# Nanobody against the basic face of a Rhodanobacteraceae integrase

## The surface covered

The binder covers a strongly basic patch of the target, an integrase from Rhodanobacteraceae (the sequence may be a single domain of it). The patch is built around a strand rich in lysine and arginine. Beside it lie a short helix, a few tyrosines and a loop that carries a proline and an isoleucine. In this document, both the structures and the binding effects were computed, not observed in an experiment.

Target, integrase: MTLRKPHSGKYLRPASEIALQSEQRLHKSLVRIGNDAAHYLRCFRTAHGRQLALNRVNAGIYVWTEAVWEHAPNRFQTMRKKRYTEHQPRIATLEANAARLYKGNPADYWCFPTLGDLDAFTDWYKAL

Starting binder, a nanobody (VHH): QVKLQESGGGLVQPGESLTLSCAVSVRISSLSNVGWYRQAPGKQREMVASIQSDGRKDYLDSVKGRFTVSRDNTKNTVKLQMNSLKPEDTAIYYCNAFRDGIGRDSDYWGQGTQVTVSS

Residues are numbered sequentially along each chain, not by an antibody scheme.

In the starting model, all three CDRs met the target's basic strand. From CDR1, binder Ser32 hydrogen-bonded to target Lys82, and the side chain of Asn33 to the backbone of Lys81. From CDR2, Gln52 and Arg56 both reached the backbone of target Arg83, although Arg56 brought one positive charge close to another. CDR3 supplied the acids: Asp100 formed a salt bridge with Lys82 and a hydrogen bond to Tyr84, while Asp107 paired with Lys81 and Tyr62. Phe98 lay against Lys81 and Tyr109. From the framework, Tyr37 hydrogen-bonded to Lys81, and Met47 and Leu60 rested on Thr78. This design was the first incumbent.

## CDR3 and the edge of CDR2

The first mutant combined Y59A, F98L and D105A. In the incumbent, Tyr59 made slight contact with target Thr78, Phe98 packed against Lys81 and Tyr109, and Asp105 grazed Asn58. The binder with these three substitutions was predicted to underperform the incumbent, which was kept. The model gave no reliable placement for the mutant, so its new contacts cannot be read. One possible reason is that leucine lacks the flat aromatic ring that Phe98 offered to Tyr109, but the three substitutions were not separated.

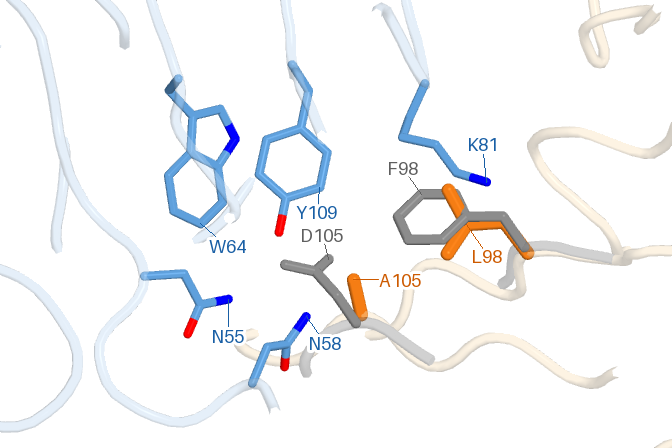
F98L and D105A laid onto the earlier design's pose, near target Asn55, Asn58, Trp64, Lys81 and Tyr109, with old side chains gray, new ones orange and target residues blue. The close-ups each come from a single predicted structure, whose polar contacts are dashed; a bond that most other predictions lack is treated as absent in the text.

The next mutant carried D58P and F98N. Asp58, in CDR2, had no lasting contact with the target; Phe98 still packed on Lys81 and Tyr109. The D58P, F98N variant was set against the incumbent, and its predicted binding was found to be inferior, so the incumbent stayed. Again the modelled pose was too uncertain to interpret. Asparagine is small and polar, and probably a poor substitute for an aromatic ring at position 98, though proline at 58 may have contributed.

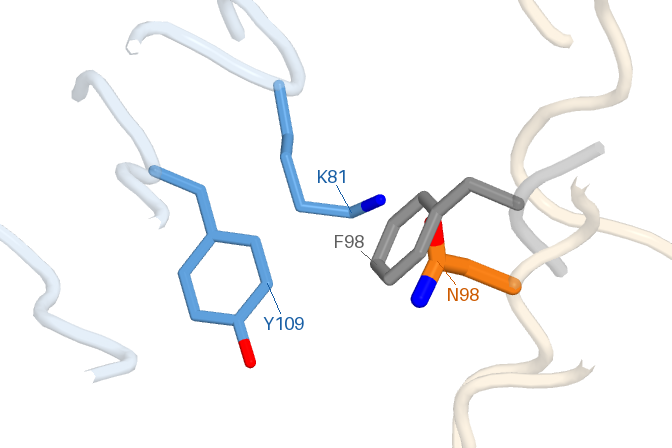
F98N beside target Lys81 and Tyr109.

A third mutant joined Y59S to I102Y. Tyr59 only brushed Thr78, and Ile102, in CDR3, had no steady partner on the target. Record for Y59S, I102Y. Predicted outcome: large gain of affinity. It became the new incumbent. The binder shifted on the target, and Tyr102 now packed on Pro89, Arg90 and Ile91. Asp54 gained a hydrogen bond to Gln88, and the backbones of Gly103 and Asp105 gained hydrogen bonds to Asn55 and Asn58. Asn96 lost its hydrogen bond to Lys81, and Asp100 its packing on Tyr84. The broad aromatic side chain of Tyr102 probably suited the proline and isoleucine, but Y59S was not tested apart from it.

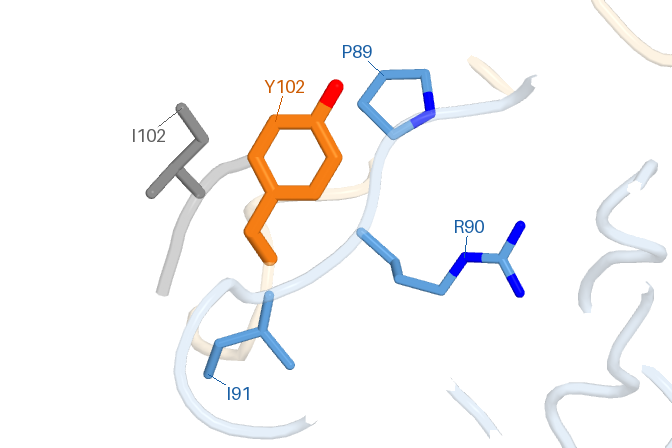
I102Y beside target Pro89, Arg90 and Ile91.

The following mutant changed two residues with newly formed contacts, D54S and G103V. Asp54 hydrogen-bonded to target Gln88, and the backbone of Gly103 to Asn55. The D54S, G103V change was predicted to hurt binding badly, and the incumbent was retained. No dependable pose emerged. Valine is bulkier than glycine and may not have fitted where the backbone ran close to the target, but the shared result leaves the role of D54S open.

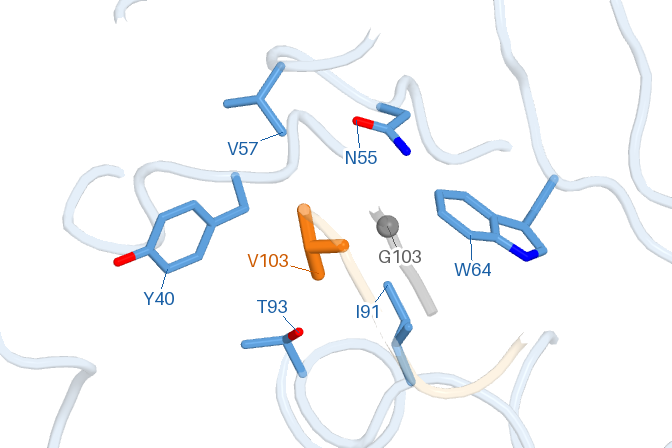
G103V near target Tyr40, Asn55, Val57, Trp64, Ile91 and Thr93.

## CDR1, CDR2 and the basic strand

Another mutant combined N33R, Q52D and Y102S. Asn33 held the backbone of target Lys81 through its side chain. Gln52 packed on Lys82 and reached the backbone of Arg83, and Tyr102 covered Pro89, Arg90 and Ile91. My guess, following the model, is that N33R, Q52D and Y102S together weaken binding; the incumbent was unchanged. Arg33 did gain contacts, with the backbones of Arg80 and Lys81, and Asn96 regained its hydrogen bond to Lys81. But Asp52 and Ser102 had no steady contact, and Asp54 and Asp58 lost their polar links to Gln88 and to Arg80 and Arg83. The loss of the aromatic surface at 102 is a likely contributor, not an isolated cause.

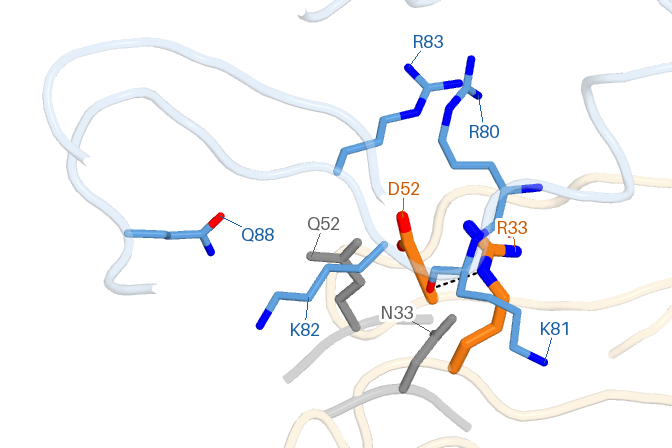
N33R and Q52D near target Arg80, Lys81, Lys82, Arg83 and Gln88.

S32G and N96S came next. In the incumbent's shifted pose, Ser32 was only lightly in touch with target Lys82, and Asn96 with Lys81. What happened to predicted binding with S32G and N96S was that it went down sharply, and the incumbent held its place. The mutant could not be placed with confidence. Both substitutions shortened side chains facing lysines, yet such light contacts do not explain so large a drop.

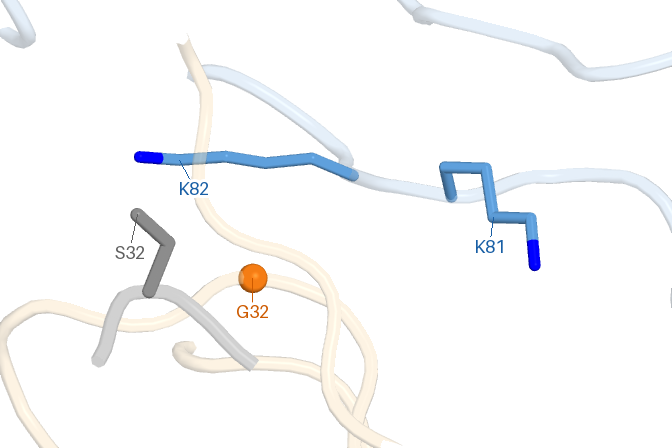
S32G near target Lys81 and Lys82.

The next mutant altered CDR2 alone, with Q52T, R56S and D58N. Gln52 packed on target Lys82 and bonded to the backbone of Arg83, Arg56 sat near the like charge of Arg83, and Asp58 formed salt bridges with Arg80 and Arg83. The binder with these substitutions was predicted to underperform the incumbent, which remained in place. Ser56 did hydrogen-bond to Arg83, and Phe98 picked up packing on Tyr62. Thr52, however, made only slight contact with Lys81, Asn58 did the same with Gln77, and Asp54 let go of Gln88. Losing the negative charge at 58 beside two arginines may have cost affinity in this pose.

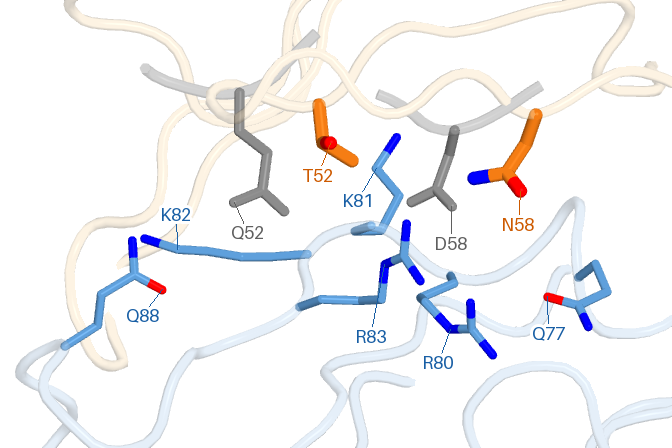
D58N and Q52T near target Gln77, Arg80, Lys81, Lys82, Arg83 and Gln88.

CDR1 was then changed through S32D and N33Q. Ser32 lightly touched target Lys82, and Asn33 hydrogen-bonded to the backbone of Lys81. The S32D, N33Q variant was set against the incumbent, and its binding was predicted to be superior. It became the new incumbent. Asp32 formed a salt bridge with Lys82, while Gln33 reached the backbone of Arg80 and the side chain of Lys81. Arg56 now paired with Glu70, and Asp58 packed on Gln77. Gln52 lost its earlier contacts with Lys82 and Arg83, and Asp54 its bond to Gln88. An acid facing a lysine is a plausible source of the gain, though Gln33 arrived with it.

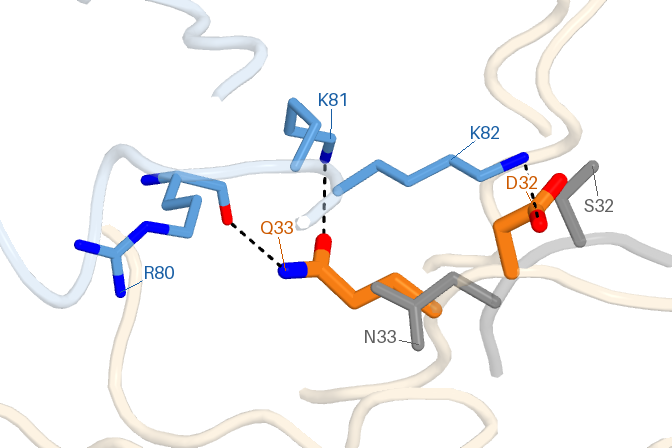
N33Q and S32D near target Arg80, Lys81 and Lys82.

## Position 58 and the rest of CDR3

One mutant brought together V34L, D58K and D105N. Val34 had no steady contact with the target, Asp58 packed on Gln77 and Thr78, and Asp105 hydrogen-bonded to Asn58 and Tyr109. Record for V34L, D58K, D105N. Predicted outcome: loss of affinity. The incumbent stayed. Lys58 formed a salt bridge with Glu70 but also lay near the positive charges of Arg80 and Arg83, which may have offset the benefit. Asn105 kept contact with Asn58, partly through its backbone, but not with Tyr109.

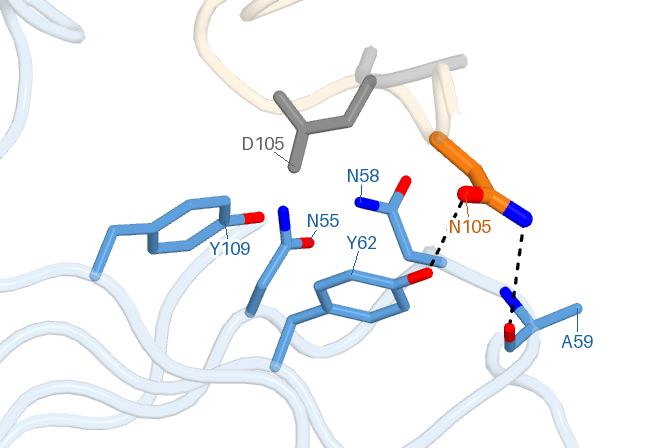
D105N near target Asn55, Asn58, Ala59, Tyr62 and Tyr109.

A further mutant held S59F, D100P and Y102L. Ser59 barely met target Thr78; Asp100 paired with Lys82 and hydrogen-bonded to Tyr84; Tyr102 packed on Pro89, Arg90 and Ile91. The S59F, D100P, Y102L change was predicted to hurt binding severely, and the incumbent was kept. With no trustworthy pose, new contacts are unknown. Proline cannot replace the charge of Asp100 opposite a lysine, a likely part of the loss.

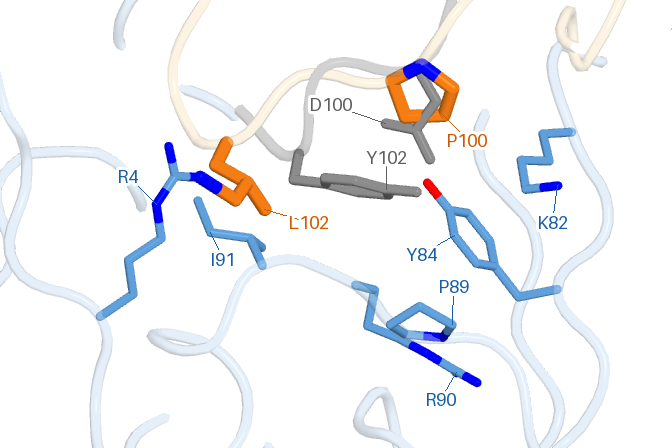
Y102L and D100P near target Arg4, Lys82, Tyr84, Pro89, Arg90 and Ile91.

D58E, D100Y and R104S followed. Asp58 packed on target Gln77 and Thr78, Asp100 held Lys82 and Tyr84, and Arg104 lightly touched Arg13 and Asn58. My guess, again from the model, is that this combination weakens binding greatly; the incumbent did not change. Its pose was likewise unresolved. Tyrosine, like proline, lacks the negative charge at 100, which fits the predicted drop without proving its cause.

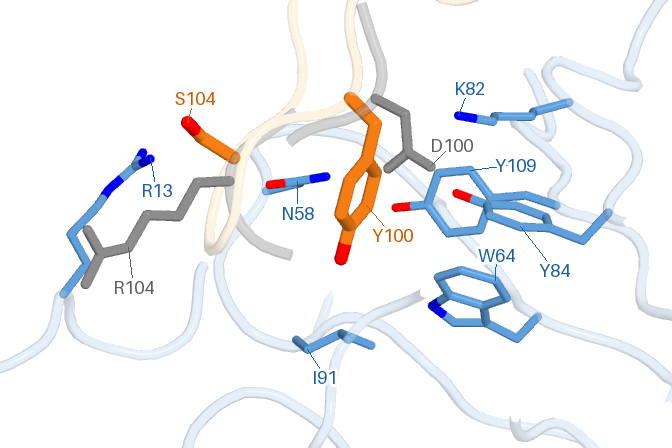
D100Y and R104S near target Arg13, Asn58, Trp64, Lys82, Tyr84, Ile91 and Tyr109.

The pair D58K and D105N was then modelled without V34L. The old contacts were those of Asp58 with target Gln77 and Thr78, and of Asp105 with Asn58 and Tyr109. What happened to predicted binding with D58K and D105N was that it went down, leaving the incumbent in place. Lys58 hydrogen-bonded to the backbone of Gln77, and Asn105 kept contact with both Asn58 and Tyr109. These contacts do not explain the loss.

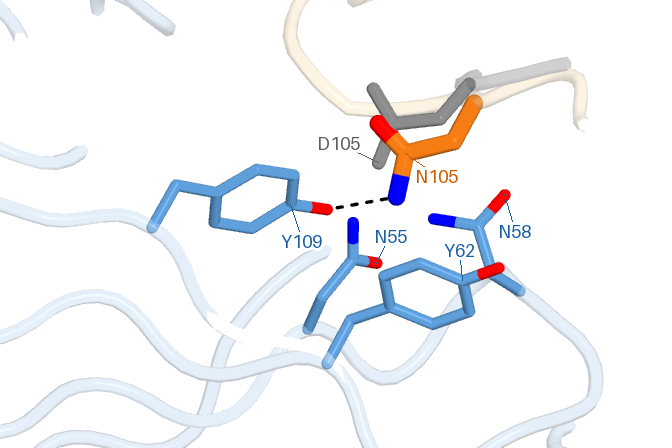
D105N near target Asn55, Asn58, Tyr62 and Tyr109.

Q52D and D58K formed another pair. Gln52 now hydrogen-bonded to the backbone of target Arg80, and Asp58 packed on Gln77 and Thr78. The binder with Q52D and D58K was predicted to match the incumbent, which was not replaced. Asp52 only grazed Lys81, while Lys58 reached the backbones of Gln77 and Arg80. The new polar contacts may have balanced the one lost at 52.

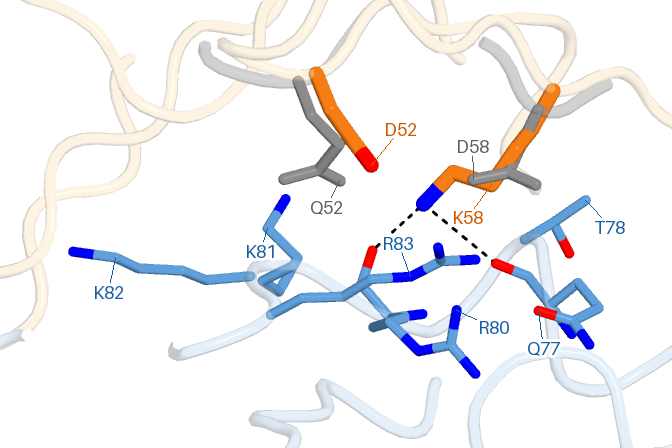
D58K and Q52D near target Gln77, Thr78, Arg80, Lys81, Lys82 and Arg83.

V34L was next paired with D105N. Val34 had no steady target contact, and Asp105 was bonded to target Asn58 and Tyr109. The V34L, D105N variant was set against the incumbent, and its predicted binding was found to be inferior. The incumbent stood. Asn105 still met Asn58 and Tyr109 and added packing on Tyr62, but Arg56 lost its salt bridge with Glu70. That lost charge pair may have mattered; Leu34 itself touched nothing steadily.

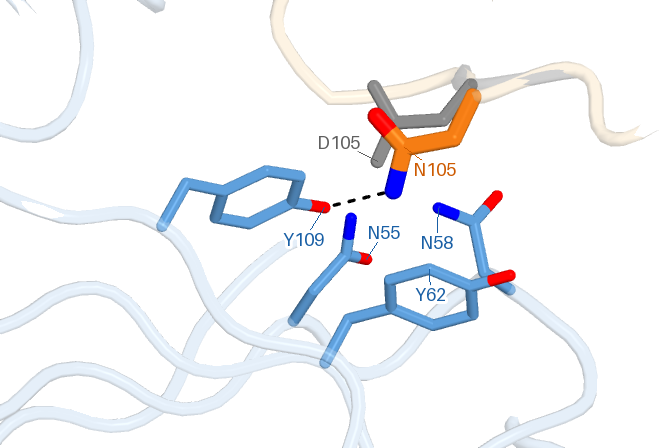
D105N near target Asn55, Asn58, Tyr62 and Tyr109.

The next mutant combined D58K, D105N and S106G. Asp58 packed on target Gln77 and Thr78, Asp105 bonded to Asn58 and Tyr109, and Ser106 had no steady contact. Record for D58K, D105N, S106G. Predicted outcome: gain of affinity. It became the new incumbent. Lys58 formed a salt bridge with Glu70 and packed on Gln77, Asn105 kept a backbone hydrogen bond to Asn58, and Gln33 lost its packing on Lys81. D58K and D105N without S106G had been predicted to lose affinity, so S106G made the difference in that background. Gly106 touched nothing steadily; added backbone flexibility is a possible reason.

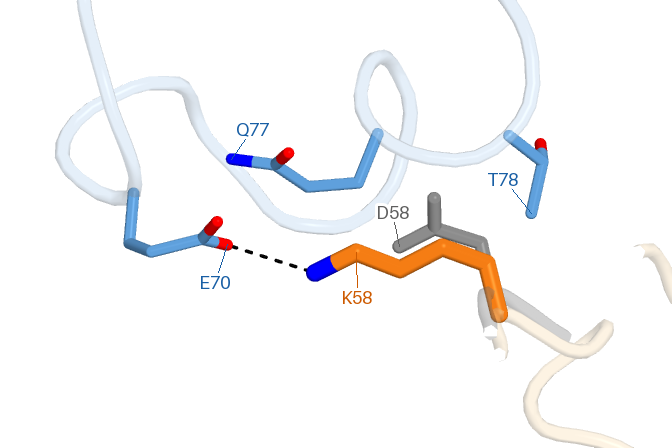
D58K near target Glu70, Gln77 and Thr78.

## What this target wants from a binder

That last mutant was the best design overall, with predicted binding far better than the start.

Final binder: QVKLQESGGGLVQPGESLTLSCAVSVRISSLDQVGWYRQAPGKQREMVASIQSDGRKKSLDSVKGRFTVSRDNTKNTVKLQMNSLKPEDTAIYYCNAFRDGYGRNGDYWGQGTQVTVSS

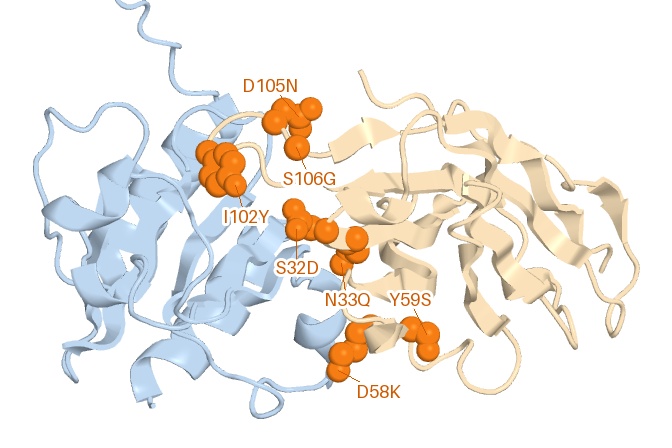
The whole final complex, target pale blue and binder pale orange, with side chains that differ from the start shown as orange spheres.

The predictions favor acids against the target's lysines: Asp32 and Asp100 at Lys82, and Asp107 at Lys81. Proline and tyrosine at 100 both sat in mutants with large predicted losses. Asp107 was never varied, so its value rests on its contacts alone.

They also favor aromatic side chains at two CDR3 positions: Phe98 over Lys81 and Tyr109, and Tyr102 over Pro89, Arg90 and Ile91. Smaller replacements at either position always accompanied a predicted loss, though never alone. Gly103 is best left small, with the caution that G103V was tried only alongside D54S.

At position 33, a neutral, polar glutamine looks a better choice than arginine, given the positive charges nearby. Position 58 depends on its surroundings: lysine can pair with Glu70, but that contact appeared in both a weaker and a stronger mutant. Asn105 was favored only when Gly106 was present. The general advice is to match charge with opposite charge, keep the two aromatic contacts, and avoid judging a substitution by its new contacts alone.